# Side-chain swaps in a nanobody against a Cellulosimicrobium HPt domain

The target was an HPt domain-containing protein from Cellulosimicrobium, possibly a single domain of it, and the binder was a 124-residue nanobody. Every structure and binding effect described here was computed, and none was measured.

Target: MTADAGGDVGDELDEALTVLRRRARARNAARVDEISRLLGIGPGGAGSASPEAVLAAAALCHAIAGSAGTFGDDETTEEARALERTLRSDDLPSVAPSLRRLRELTGEPGNDASPES

Starting nanobody: QVQLVESGGGLVQAGGSLKVSCAASGRTSGIFIMAWFRQAPGKEREFVSGILWNGRLLYADSVKGRFTISRDNTKNTVSLQMDSLKPEDTAVYYCAALEYYLDEDGIDRLTFYWGQGTQVTVSS

Residues are numbered sequentially along each chain, without an antibody numbering scheme.

The starting design lay against the target's helices with all three binding loops. In CDR1, Phe32 touched the target's Leu17 and Leu20, and Ile33 its Leu13. In CDR2, Leu52 met the target's Ala16 and Leu58 its Glu12, while framework Phe47 rested on its Val9.

CDR3 covered the rest. Its Leu98, Tyr100 and Leu102 lay against the target's Leu17, Leu20 and Arg27 respectively, and the stretch from Gly106 to Leu110 reached the target's Arg31 and the helical face from Ala63 to Phe71. Within that stretch, Asp108 formed a salt bridge with the target's Arg27.

Each design below was made from the best one so far, the incumbent, and compared with it.

## Hydrophobic contacts in CDR1 and CDR3

For the p.Ile33Leu design, predicted binding was on par with the incumbent's. Leucine lay against the target's Leu13 just as isoleucine had. The two are equal in size and differ in where they branch, a distinction this contact apparently ignored.

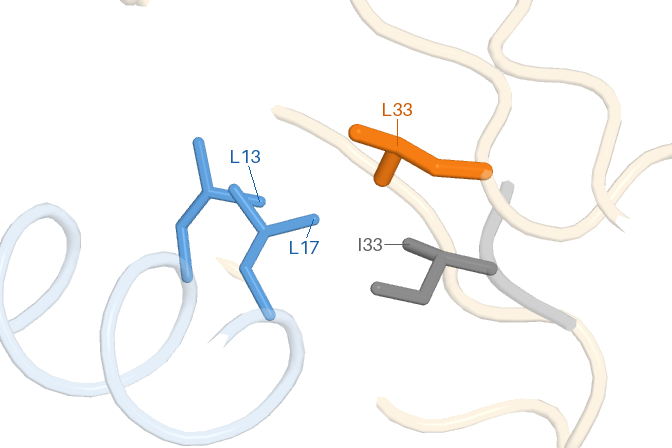
The p.Ile33Leu swap near the target's Leu13 and Leu17, with the old side chain in gray, the new one in orange and target residues in blue. Only one of the repeated predictions is pictured each time, with dashes for its possible hydrogen bonds; the text goes by what most predictions agree on, which may be fewer bonds.

The swap p.Leu110Phe in CDR3 gave a binder that was likely level with the incumbent. The ring kept leucine's contacts with the target's Thr70 and Phe71 and extended to its Leu17 and Leu20. The pose shifted: binder Phe32 and Trp53 met the target's Ala16 while Leu52 left it, and binder Arg56 formed a salt bridge with the target's Glu12. A longer list of contacts did not make a better design.

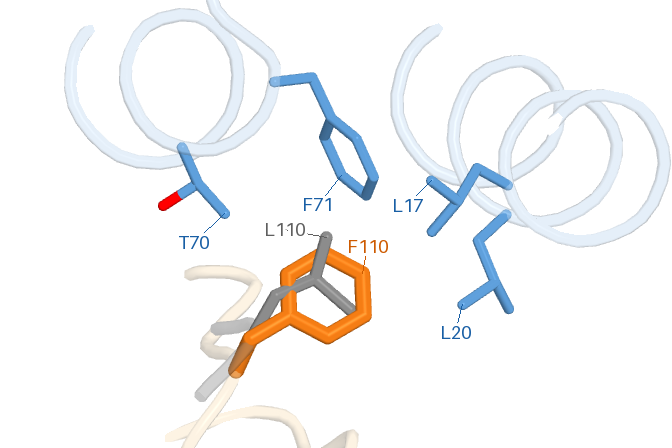
The p.Leu110Phe swap with the target's Leu17, Leu20, Thr70 and Phe71.

## The middle of CDR3 and the CDR2 edge

Under p.Ile107Arg, predicted affinity went down. Isoleucine had sat on the target's Ala63 and Gly66, where a tiny side chain and an absent one leave the helix surface open to close packing. Arginine retained only Ala63, and a new contact between binder Trp53 and the target's Ala16 did not compensate. A long, charged side chain probably suited this shallow, nonpolar patch poorly.

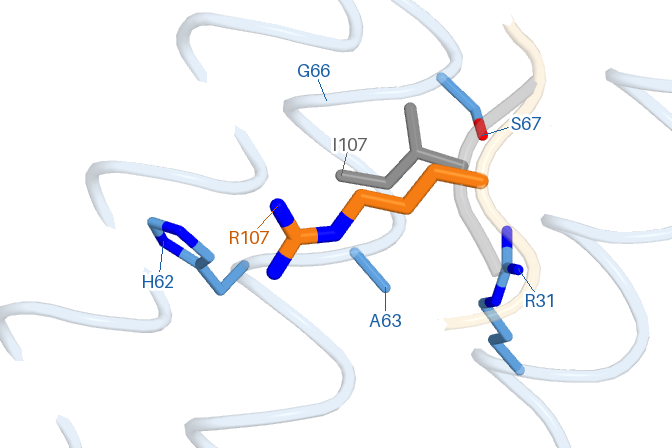
The p.Ile107Arg swap with the target's Arg31, His62, Ala63, Gly66 and Ser67.

Put simply, p.Leu58Ala was predicted to leave the nanobody holding on about as before. Leucine had rested against the target's Glu12, which alanine hardly reached. The pose moved and binder Leu52 lost the target's Ala16, so neither contact appeared essential.

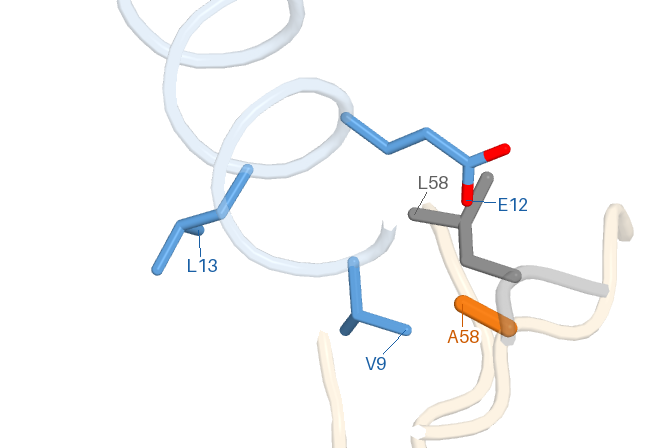
The p.Leu58Ala swap near the target's Val9, Glu12 and Leu13.

With p.Gly106Gln, expected binding matched the incumbent's. Both residues hydrogen-bonded to the target's Arg31 through their backbone. Such a bond needs no particular side chain, provided the loop keeps its shape, which may explain the tolerance.

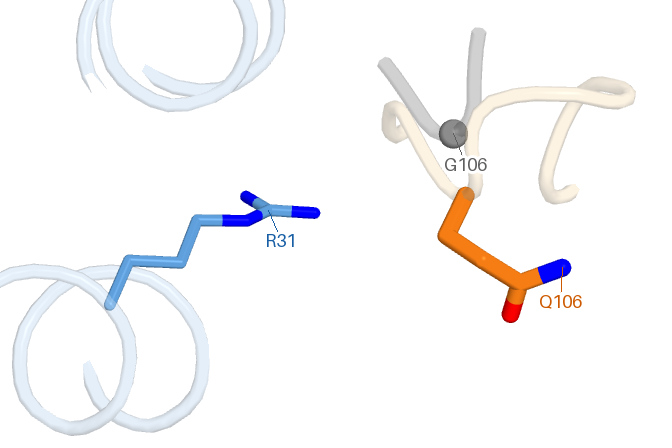
The p.Gly106Gln swap beside the target's Arg31.

The p.Ile107Lys design was likely a far poorer binder than the incumbent. Lysine preserved the contacts with the target's Ala63 and Gly66, and it also touched and hydrogen-bonded to the target's His62, so the contacts alone do not explain the drop. As with arginine, the cost may have come from putting a flexible, charged side chain where a compact hydrocarbon had been shielded from water.

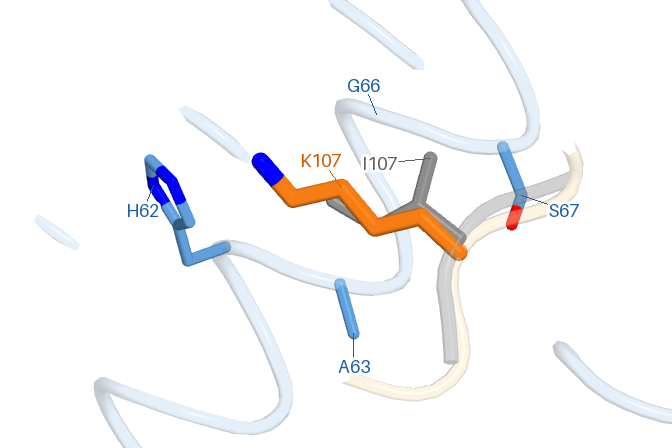
The p.Ile107Lys swap with the target's His62, Ala63, Gly66 and Ser67.

Computed affinity held steady under p.Leu58Val. The shorter valine still reached the target's Glu12. Nearby, binder Leu52 let go of the target's Ala16, while binder Trp53 settled on that residue and on Val19. CDR2 seemed to have more than one comparable way of resting on this helix.

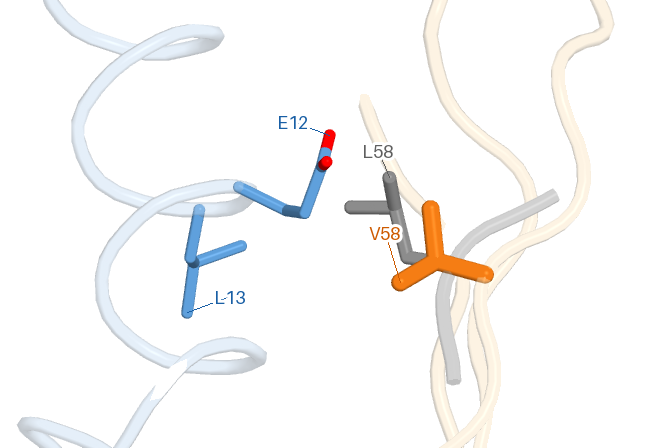
The p.Leu58Val swap near the target's Glu12 and Leu13.

In the model, p.Arg109Asn left the binder sticking much as before. This CDR3 position only grazed the target's Thr70 with either side chain, so arginine's charge had no evident partner to lose. The neighbouring binder Asp108 slipped off the target's Ala24 without apparent cost.

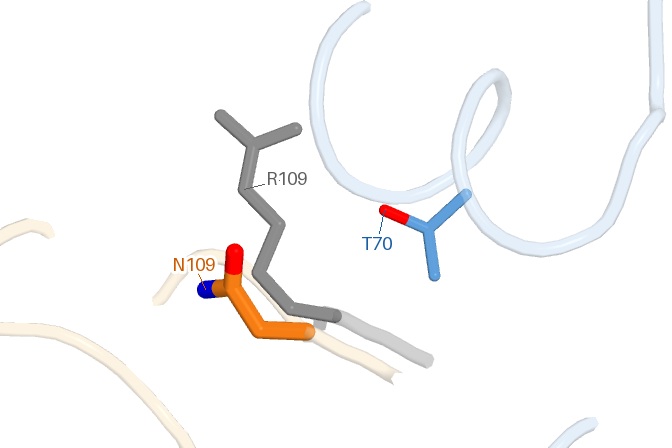
The p.Arg109Asn swap near the target's Thr70.

For p.Tyr59Arg in CDR2, the expectation was binding similar to the incumbent's. A positive charge might seem a natural partner for the target's Glu12, but arginine, like tyrosine, scarcely touched it. The pose shifted, bringing binder Phe32 onto the target's Ala16 and Ile107 onto its Ser67, with no net benefit.

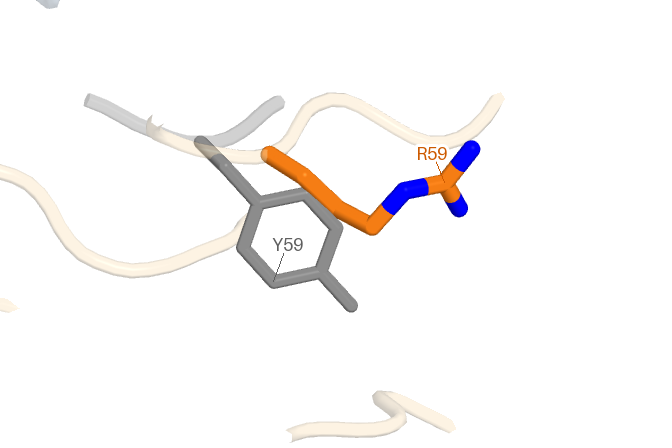
The p.Tyr59Arg swap, with no target residue close enough to be drawn.

## Around the target's Arg27, Glu12 and Thr70

The swap p.Asp108Glu likely made a poorer binder than the incumbent. Besides bridging to the target's Arg27, aspartate had nestled against its Ala24, Ser67 and Phe71, hydrogen-bonded to Ser67, and made backbone hydrogen bonds with Ser67 and Thr70. Glutamate kept most of this and added a salt bridge to the target's Arg31, but lost the backbone bond to Ser67.

The pose also shifted, placing binder Phe32, Trp53 and Tyr100 on the target's Ala16, Val19 and Phe71 respectively. Since the charge was unchanged, the likely problem was length: one extra methylene may have disturbed a closely fitted network.

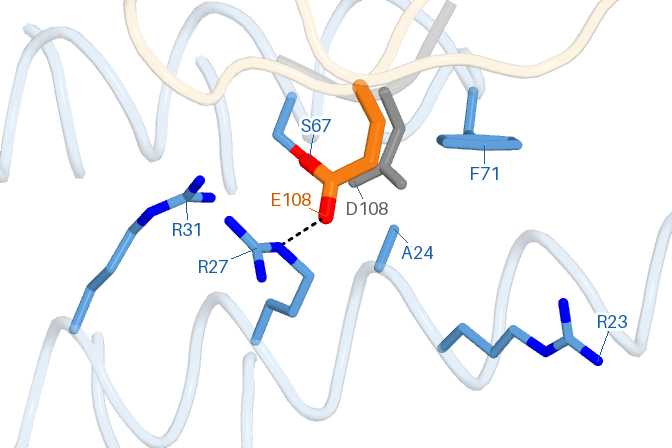
The p.Asp108Glu swap with the target's Ala24, Arg27, Arg31, Ser67 and Phe71.

Under p.Leu58Met, modelled affinity stayed about the same. The flexible methionine took over leucine's place against the target's Glu12 and found no further partner.

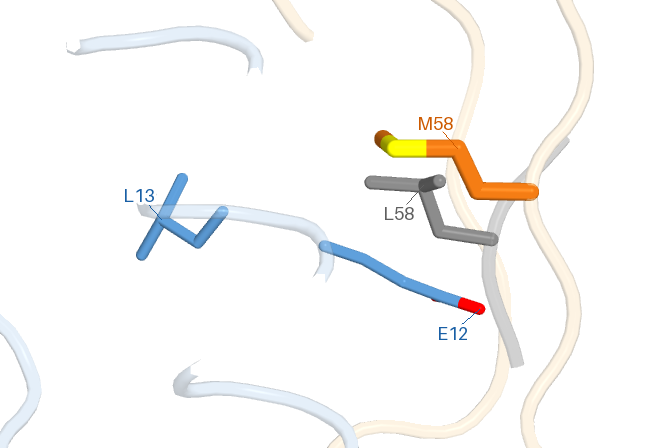
The p.Leu58Met swap near the target's Glu12 and Leu13.

The bulkier p.Leu58Trp was also predicted to grip about as tightly as the incumbent. Tryptophan extended from the target's Glu12 to its Ala16, and in a shifted pose binder Phe32 met Ala16 too. With everything from alanine to tryptophan faring alike, position 58 looked like a forgiving edge of the interface.

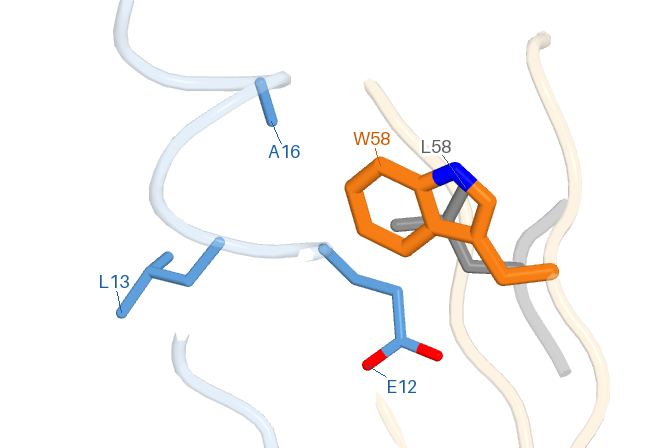
The p.Leu58Trp swap with the target's Glu12, Leu13 and Ala16.

For p.Arg109His, predicted binding was comparable to the incumbent's. Histidine merely brushed the target's Thr70, as arginine had, and binder Asp108 again lost the target's Ala24. The echo of the asparagine design suggested that side chain 109 contributed little.

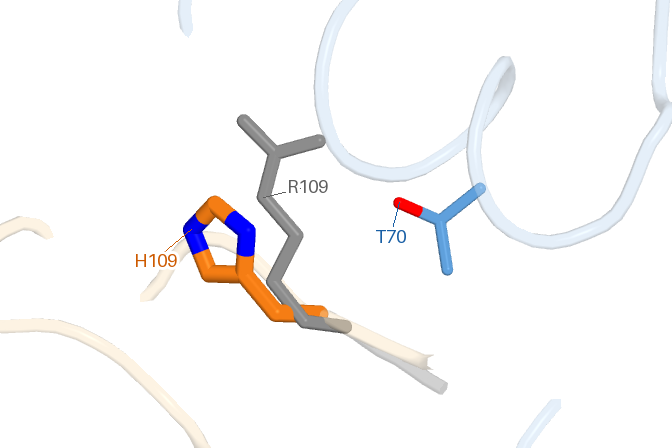
The p.Arg109His swap near the target's Thr70.

The p.Ile107Tyr design was likely a much poorer binder than the incumbent. Isoleucine's fit on the target's Ala63 and Gly66 gave way to a complex that could not be modelled with confidence, so no new contacts could be trusted. Tyrosine is uncharged, so charge could not account for every loss here. All three replacements were longer and more polar than isoleucine, which suggested a need for a compact, nonpolar side chain.

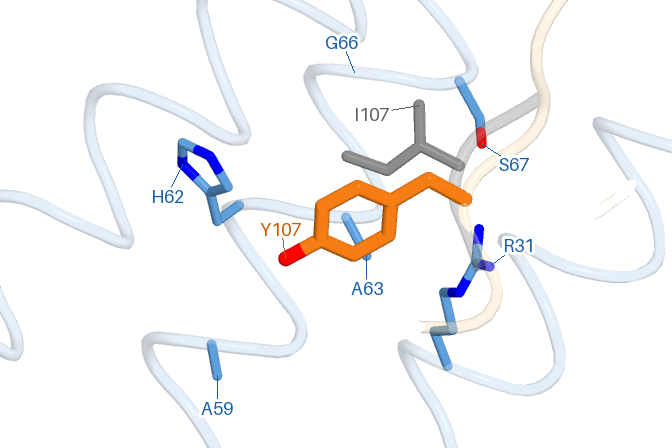
The p.Ile107Tyr swap near the target's His62, Ala63, Gly66 and Ser67.

Predicted affinity was little changed under p.Leu110Ala. Alanine still touched the target's Phe71 but fell short of Thr70, and binder Asp108 lost its own contact with Phe71. Since both enlarging and trimming side chain 110 were tolerated, its size seemed to matter little among the nonpolar residues tried.

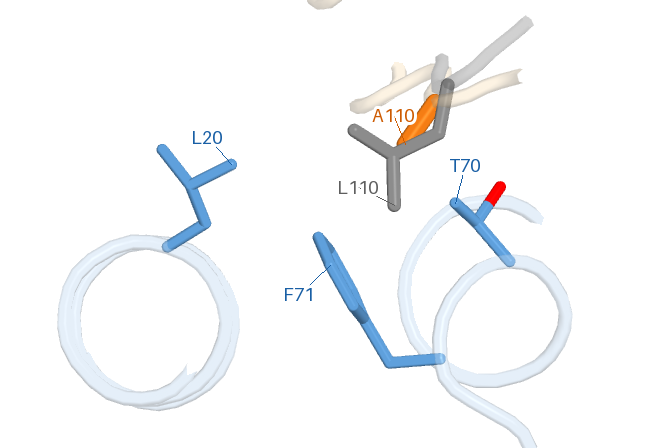
The p.Leu110Ala swap with the target's Leu20, Thr70 and Phe71.

## Aromatic residues facing the target's N-terminal region

Put simply, p.Phe32Tyr was predicted to make the nanobody stick more tightly, and this design replaced the starting one as incumbent. Phenylalanine had touched the target's Leu17 and Leu20, whereas tyrosine kept only Leu20. That change does not explain the gain. Tyrosine's hydroxyl can form a hydrogen bond while the ring preserves nonpolar packing, although no such bond was evident in this design.

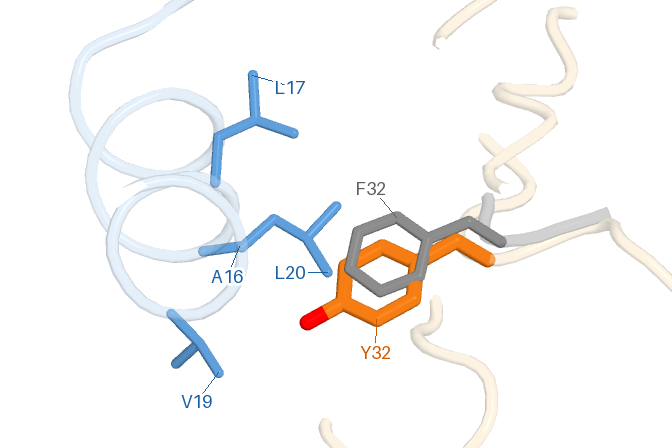
The p.Phe32Tyr swap with the target's Ala16, Leu17, Val19 and Leu20.

For p.Phe112Trp, added in CDR3 on top of Tyr32, expected binding was stronger than the incumbent's, and the swap was kept. Phenylalanine had made no consistent contact with the target, tryptophan only skimmed the target's Ala3, and binder Leu98 lost the target's Leu17. Direct contacts therefore gave little explanation. The larger ring may have influenced how CDR3 or the target's N-terminal loop settled.

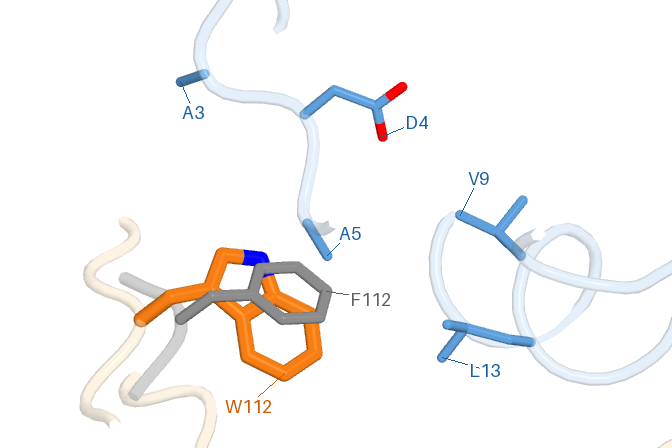
The p.Phe112Trp swap near the target's Ala3, Asp4, Ala5, Val9 and Leu13.

## The resulting interface

The best design overall was p.Phe32Tyr + p.Phe112Trp, predicted to bind far better than the start, with a confidently modelled interface.

Its sequence: QVQLVESGGGLVQAGGSLKVSCAASGRTSGIYIMAWFRQAPGKEREFVSGILWNGRLLYADSVKGRFTISRDNTKNTVSLQMDSLKPEDTAVYYCAALEYYLDEDGIDRLTWYWGQGTQVTVSS

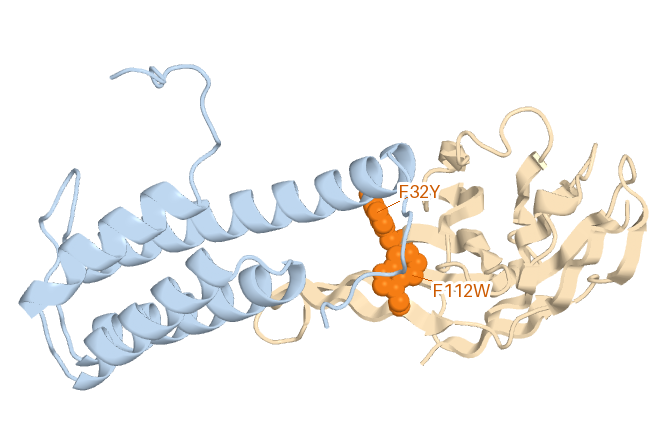
The whole final complex, with the target in pale blue, the binder in pale orange and the side chains that differ from the start as orange spheres.

In this model, binder Tyr32 hydrogen-bonded to the backbone of the target's Ala16, a possible reason for its advantage. The contacts of binder residues 106 to 110 were preserved, and Tyr100 added a hydrogen bond to the target's Arg27.

The framework also engaged the target's N-terminal region. Binder Phe37 and Trp114 touched its Ala5, Phe37 and Phe47 covered its Leu13, and Phe47 formed a backbone hydrogen bond with its Asp8. Binder Arg56 and Lys64 made salt bridges with the target's Glu15 and Glu12 respectively, though binder Glu46 sat near the like-charged Asp8 of the target. These features could not be credited to either swap alone.

## What this target wants from a binder

The predictions favor keeping the CDR3 core: a compact, nonpolar isoleucine at 107 over the target's Ala63 and Gly66, and a short, acidic aspartate at 108 between its Arg27 and Ser67. Around that core, they favor tyrosine at 32, beside the target's Ala16 and Leu20, and tryptophan at 112, which was tested only together with Tyr32.

Binder positions 33, 58, 59, 106, 109 and 110 accepted the swaps tried but gained nothing from them. The changes to avoid are long, charged or bulky aromatic side chains at 107 and a longer acid at 108. At both positions, the original fit was predicted to be worth more than an added hydrogen bond or salt bridge.